The target was the flagellar protein FliL from Geovibrio.

Target sequence: MKSIRYMIMSLTLFILAFGMIYYTSKFMGRDSDFDSFQETAGKGSFSSVEKSKDSGINTILFRGVKLFTDGSGLAYVCTGDITASSADDESAKMIMKYRYDILNYAPQALSPLKSFTPESLKAAAAETSRLYKEKRKIPSDVEFAFVNWNCVPAQ

Starting minibinder sequence: SKEELLKEIEELEKLVKEQQKKKPSPTLQEIFELVKELLESVKKAKEKTDESKEEFLEIIDQIWDKLIEEQSVPLMKMLNKVTKKLFKYFDQ

Backbone model:
């Protein structure tokens, strides 16, 4: 029992040491690079797209999406998250590759809505999935959802 | 076509200038610089690539951040037109 704990502690310190060396080297190289312009220009929250996989299901999170719609006669600014789920690894990889297409498909799917109810948002999510599949030939159906979605009139 | 996209971006640039003249703000100045960056990036692009599309959309996303803060409906409508034209350009 005590020798196993020493092995785990030693292995952990070894991993942390390598992680710190690798991390420091990567930061030093990037700090000498000219990426500061994009950081000072302020990254939009939409640029934060994360992919995770749990129990064989890929989930892609579009965090902090900001959209404008005016197809229903009233202009809205909408904010929230969008998720895309698929058990097919290739489909998830393609959504990640074409992640910025959400700026075309989601507003198109939302634009005819007169109200933003769970039912209408579910329909817009299905239309977003259809647009991705049509335009990018996604091999499997991908389930989209609008999460914590809030739309306010744009005066 | 690339010419149509550039025309829409130039119209956005012109509208930002007009808004800046009416009510100057640091946010409008930032938007103006981002629109100029978008215009120059599109002018310099020689080929339709996924990388160039992502570059342009990243700039557009940054403009949206500032534009929502500014709350200008005419600018939001114009940026929406630019975004639609950009996707049409890359889909051709």
């Amino acid at each position: 029992m005590k020798s196993i704990r020493y092995m785990i502690m030693s292995l952990t310190l070894f991993i942390l040491a390598f992680g710190m060396i690798y991390y420091t080297s990567k930061f030093m190289g990037r700090d000498s690079d000219f990426d500061s312009f994009q950081e000072t220009a302020g990254k939009g929250s939409f640029s934060s797209v994360e992919k995770s996989k749990d129990s064989g299901i890929n989930t892609i999170l579009f965090r902090g999406v900001k959209l404008f719609t005016d197809g229903s006669g009233l202009a809205y600014v909408c904010t929230g998250d969008i998720t895309a789920s698929s058990a097919d690894d290739e489909s998830a990889k393609m959504i990640m590759k074409y992640r910025y297409d959400i700026l075309n498909y989601a507003p198109q799917a939302l634009s005819p809505l007169k109200s933003f109810t769970p039912e209408s948002l579910k329909a817009a999510a299905a239309e977003t999935s259809r647009l991705y599949k049509e335009k990018r030939k996604i091999p499997s159906d991908v389930e989209f959802a609008f999460v914590n979605w809030n739309c306010v009139p744009a005066q | 076509s690339k010419e149509e996209l550039l025309k829409e971006i130039e119209e956005l640039e012109k509208l930002v200038k007009e808004q800046q003249k009416k009510k100057p703000s640091p946010t409008l100045q930032e938007i103006f610089e981002l629109v100029k960056e978008l215009l120059e990036s599109v002018k310099k692009a020689k080929e339709k690539t996924d990388e160039s599309k992502e570059e342009f959309l990243e700039i557009i996303d940054q403009i949206w951040d500032k534009l929502i803060e500014e709350q200008s409906v005419p600018l939001m409508k114009m940026l929406n037109k630019v975004t639609k034209k950009l996707f049409k350009y890359f889909d051709q």

Every structure and outcome here came from computer prediction, and none was measured in the lab.

The first variant made four edits in the binder's third helix: Lys53Trp/Leu57Gln/Asp61Glu/Gln62Met. Lys53 had formed a salt bridge with the target's Asp101, Leu57 had rested on its Tyr100, and Asp61 had lain against its Gly44 and Phe46, while Gln62 only grazed the surface. Computed binding went down sharply. No reliable pose emerged, and the loss could not be pinned on any one edit.

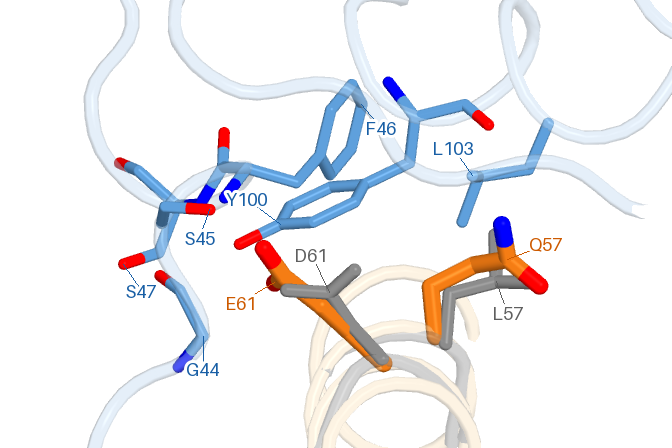
Asp61Glu and Leu57Gln overlaid on the earlier pose near target Gly44, Phe46 and Tyr100, with old side chains gray, new ones orange and target residues blue. Dashes in these pictures mark polar contacts in a single prediction; some don't hold up in repeat predictions, and the text doesn't count them.

Phe87Asn, in the fourth helix, replaced a ring that sat against target Asp101, Leu103 and Asn104. This sent computed binding far down. The binder could no longer be placed with confidence, probably because a small polar amide could not cover that stretch of target helix as the ring had.

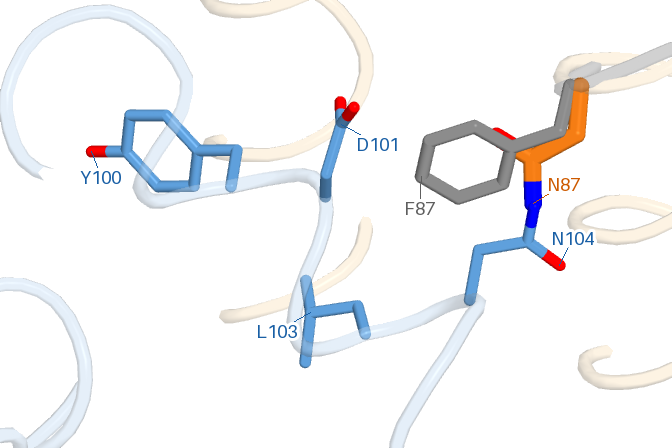
Phe87Asn overlaid on the earlier pose beside target Asp101, Leu103 and Asn104.

Lys53Asp reversed the charge of the lysine that paired with target Asp101 and lay near target Arg136. Computed binding fell steeply, and the pose became uncertain. A likely reason was that the edit set two negative charges side by side.

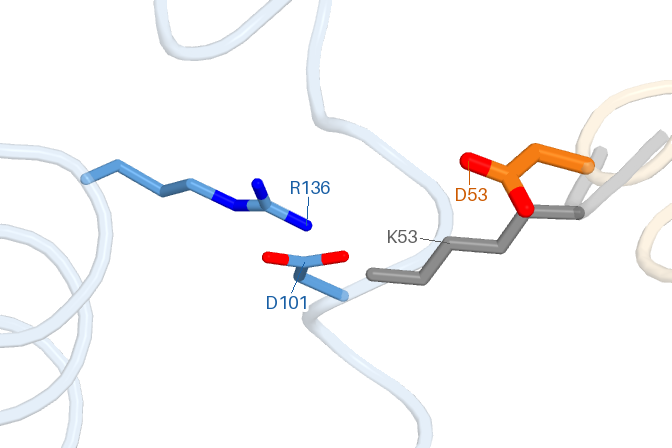
Lys53Asp superimposed on the earlier pose, with target Asp101 and Arg136.

Asp61Val put a branched hydrophobic side chain where aspartate had met Gly44 and Phe46 in a target loop. Computed binding went down. The binder adopted a different pose, with the valine against target Ser45 and Tyr100. The loop's backbone may have preferred a polar neighbor.

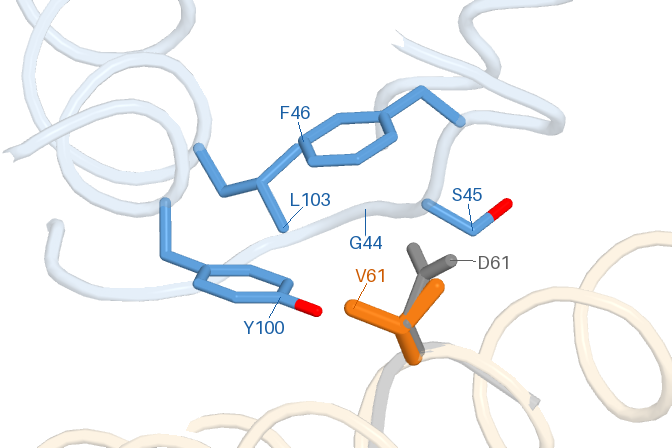
Asp61Val near target Ser45, Phe46 and Tyr100, with the old binder overlaid on the new pose.

Next came Glu37Ala/Glu54Arg/Glu58Asp/Asp65Glu. Glu37, in the second helix, had no lasting target contact; Glu54 leaned on target Tyr100, Glu58 brushed it, and Asp65 formed a salt bridge with target Lys66. Computed binding stayed about level, so the starting sequence remained the working design. Arg54 still reached Tyr100 but sat near the target's positive Arg99, while Glu65 only skimmed Lys66. That salt bridge seemed dispensable, unless another edit had compensated.

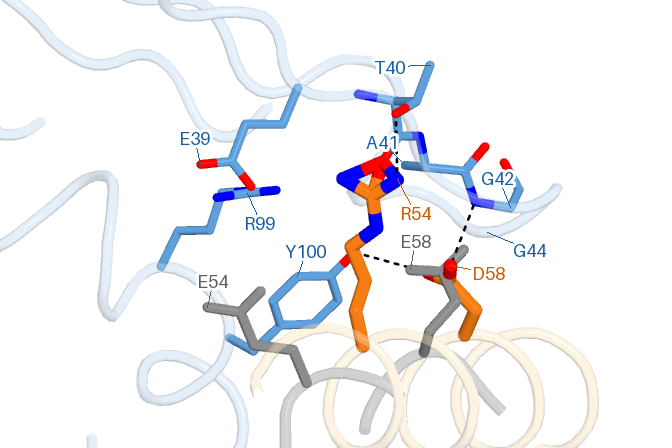
Glu54Arg and Glu58Asp with target Gly42, Gly44, Arg99 and Tyr100.

Glu54Gln removed the charge from a side chain resting on target Tyr100. There was little change in computed binding. The glutamine made only glancing contact with Tyr100, and binder Phe87 lost touch with target Leu103, suggesting that neither contact was critical.

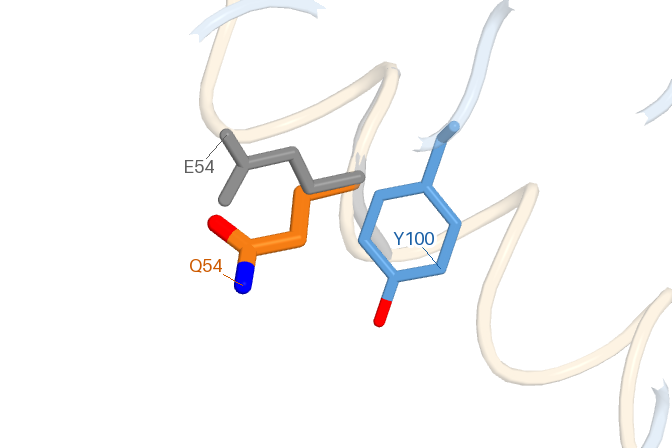
Glu54Gln beside target Tyr100, with the old binder overlaid on the new pose.

Asp50Trp placed a large ring in the third helix, where aspartate had lightly touched target Lys97 and Tyr98. Computed binding dropped. With no dependable pose to inspect, the cause was unclear, though added bulk or lost charge could have mattered.

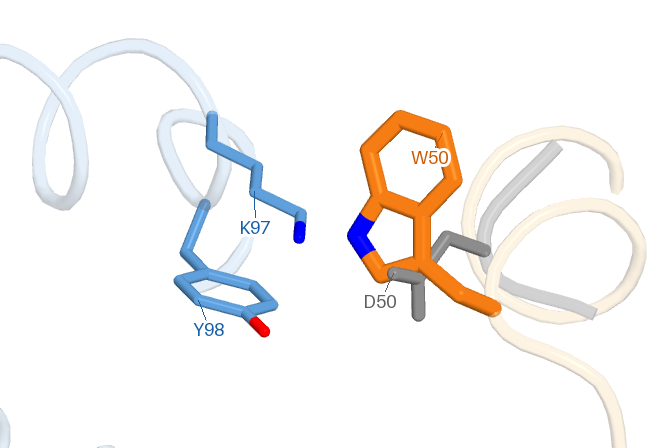
Asp50Trp next to target Lys97 and Tyr98.

Phe87Tyr added a hydroxyl to the ring lying on target Asp101, Leu103 and Asn104. Computed binding went down, and the binder's placement was left in doubt. An aromatic ring alone was apparently not enough; perhaps the hydroxyl lacked room or a hydrogen-bond partner.

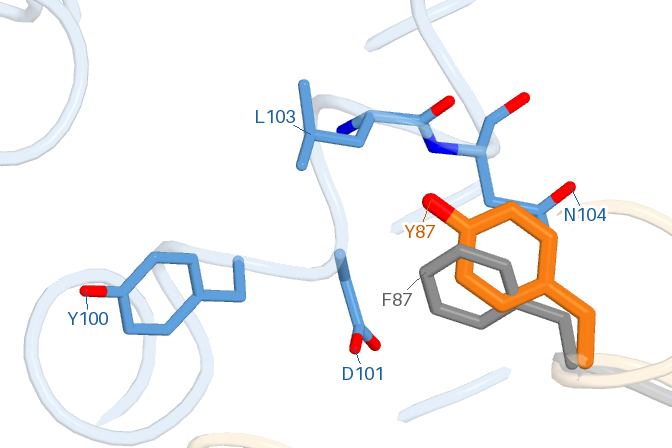
Phe87Tyr overlaid on the earlier pose among target Asp101, Leu103 and Asn104.

Asp65Gly removed the third-helix side chain that paired with target Lys66. Computed binding went up by a wide margin, and this variant became the working design. Glycine made no consistent target contact, but the interface changed elsewhere. Binder Asp50 gained a hydrogen bond to target Tyr98 and a salt bridge to target Arg136. Meanwhile, binder Lys53 lost its bridge to target Asp101, binder Glu54 left target Tyr100 and neared the like-charged Asp101, and binder Ile68 parted from target Val77. Losing the side chain may have let the helix settle differently, although these mixed changes did not fully explain the gain.

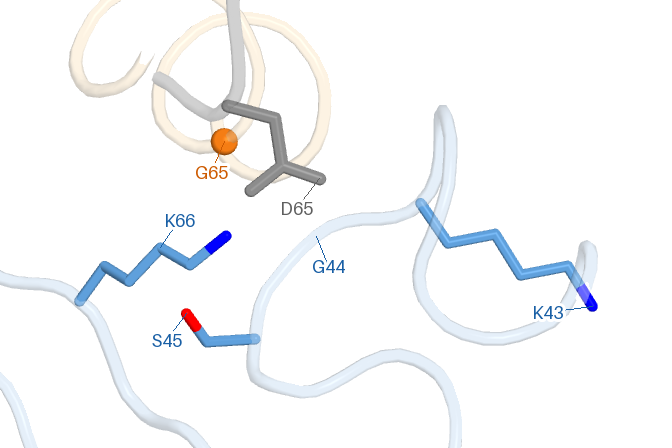
Asp65Gly with target Lys43, Gly44, Ser45 and Lys66.

On that background, Phe87Leu exchanged the ring touching target Asp101 and Asn104 for a smaller aliphatic group. The result was a large drop in computed binding. The pose shifted and leucine met target Tyr100 instead. Binder Asp61 gained a salt bridge to target Lys66, but binder Asp50 lost both of its new interactions. Together with the asparagine and tyrosine variants, this suggested a need for a flat, wholly nonpolar ring.

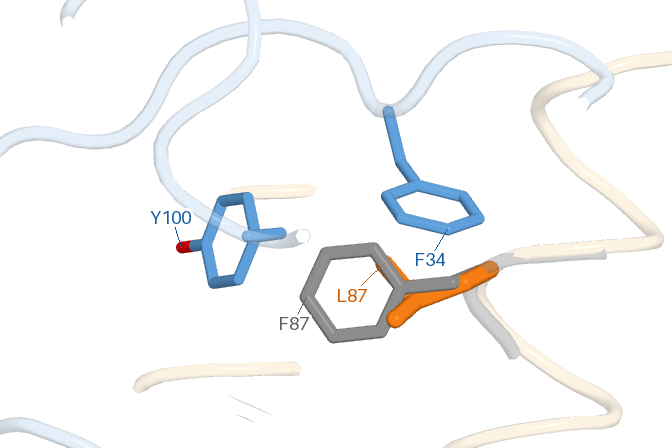
Phe87Leu near target Phe34 and Tyr100, with the old binder superimposed on the new pose.

Asp61Ser shortened a residue that, in the working design, touched target Gly44, Ser45 and Tyr100 and hydrogen-bonded to the Ser45 backbone. Computed binding rose, and the edit was kept alongside Asp65Gly. Serine retained that bond and the Tyr100 contact, adding a hydrogen bond to target Glu39 and a backbone-to-backbone bond with Ser45. Elsewhere, binder Lys53 regained its bridge to target Asp101, while binder Asp50 lost its bond to target Tyr98. A small, neutral hydroxyl probably let the loop approach more closely, and it could donate a hydrogen bond to a glutamate that aspartate would repel.

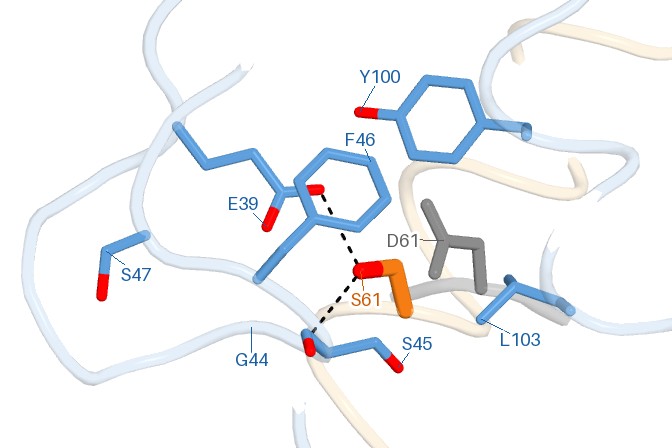
Asp61Ser among target Glu39, Gly44, Ser45 and Tyr100.

Glu37Gln neutralized a second-helix residue with no regular partner on the target. Computed binding held steady, and the working design stayed as it was. Glutamine found no partner either, as expected for a position outside the interface.

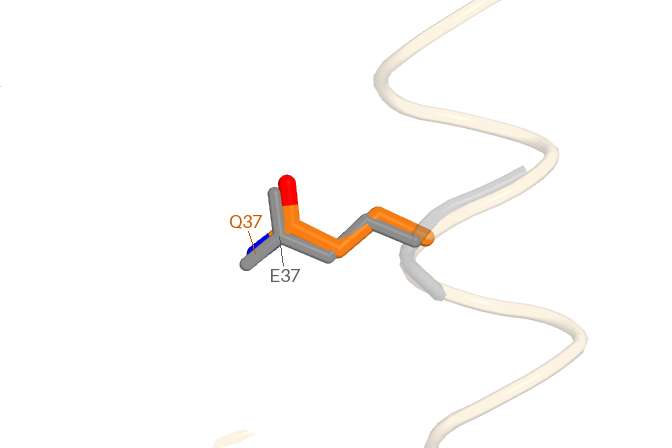
Glu37Gln, with no target residue near enough to draw.

Glu51Asp/Lys53Ala/Glu55Ile/Leu57Met altered the third helix. Neither glutamate had engaged the target, whereas Lys53 bridged to its Asp101 and Leu57 lay on its Tyr100. The edits left computed binding about the same and were not kept. Methionine preserved the Tyr100 contact, alanine gave up the bridge, and binder Asp50 picked up one with target Lys97. The lysine thus seemed replaceable in this setting, which fit the idea that Lys53Asp had suffered from repulsion.

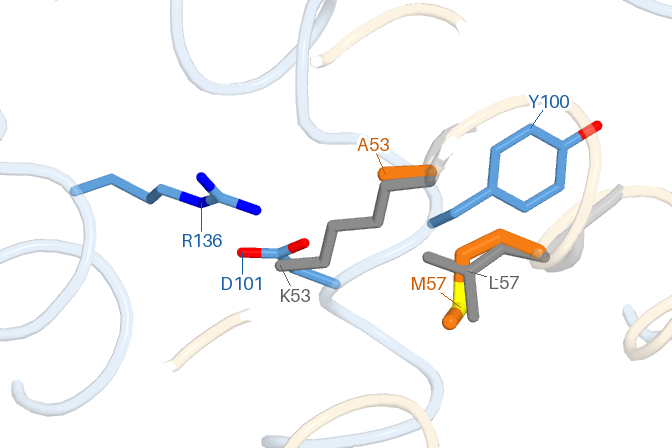
Leu57Met and Lys53Ala with target Tyr100, Asp101 and Arg136.

Glu37Gln/Glu58Ile/Ser72Asn/Leu86Phe spread edits over three helices and a loop. Of the old residues, only Glu58 had a persistent contact, with target Tyr100. Computed binding went up, and all four edits entered the working design. Ile58 also lay against Tyr100, while the other three stayed out of steady contact. A hydrophobic side chain may have suited the aromatic ring better, but no variant tested that edit alone.

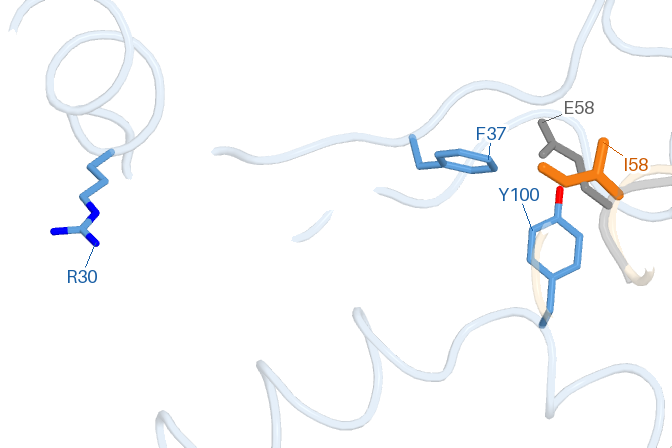
Glu58Ile with target Arg30, Phe37 and Tyr100.

Ser61His introduced a ring where serine had hydrogen-bonded to target Glu39 and Ser45 and touched target Tyr100. Computed binding plunged, so serine stayed. In a shifted pose, histidine lay against target Phe46 and Leu103 with none of those hydrogen bonds, and binder Phe87 lost contact with target Asp101. Histidine was probably too large for the space beside the loop.

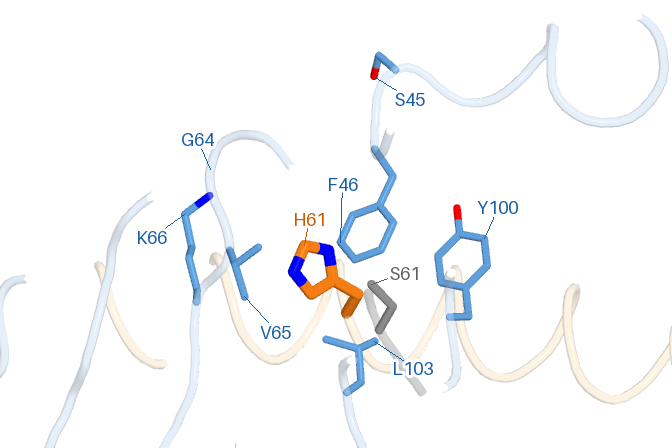
Ser61His among target Ser45, Phe46, Tyr100 and Leu103.

The best design overall carried Glu37Gln/Glu58Ile/Asp61Ser/Asp65Gly/Ser72Asn/Leu86Phe. Its computed binding was far above that of the start, and its interface was predicted with confidence.

Final sequence: SKEELLKEIEELEKLVKEQQKKKPSPTLQEIFELVKQLLESVKKAKEKTDESKEEFLIIISQIWGKLIEEQNVPLMKMLNKVTKKFFKYFDQ

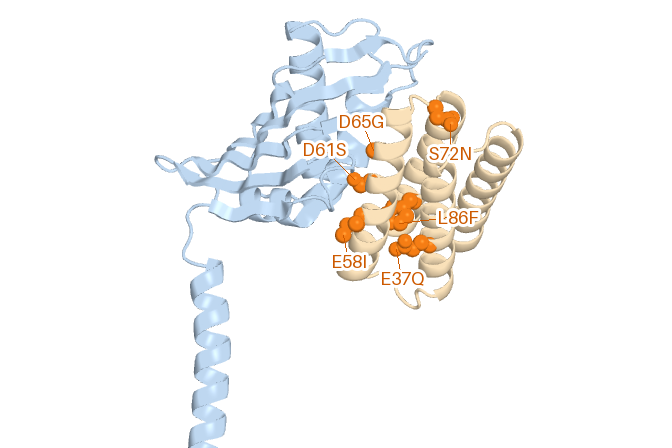
The final complex, with the target pale blue, the binder pale orange and side chains that differ from the start as orange spheres.

For FliL, the predictions favored an interface carried by the binder's third and fourth helices. The clearest preferences were phenylalanine at 87 against target Asp101, Leu103 and Asn104, a small hydrogen-bonding serine at 61 beside target Glu39 and Ser45, and glycine at 65, even at the cost of a salt bridge. Hydrophobic side chains at binder positions 57 and 58 appeared to suit target Tyr100, though that evidence came from combined edits. Binder Trp64, Met76, Lys77 and Asn80 gathered around target Phe68, with binder Ile68 and Val73 extending the contact surface, but none of these was varied.

The predictions disfavored asparagine, leucine or even tyrosine at binder position 87, valine or histidine at 61, tryptophan at 50, and a negative charge at 53 facing the target's Asp101.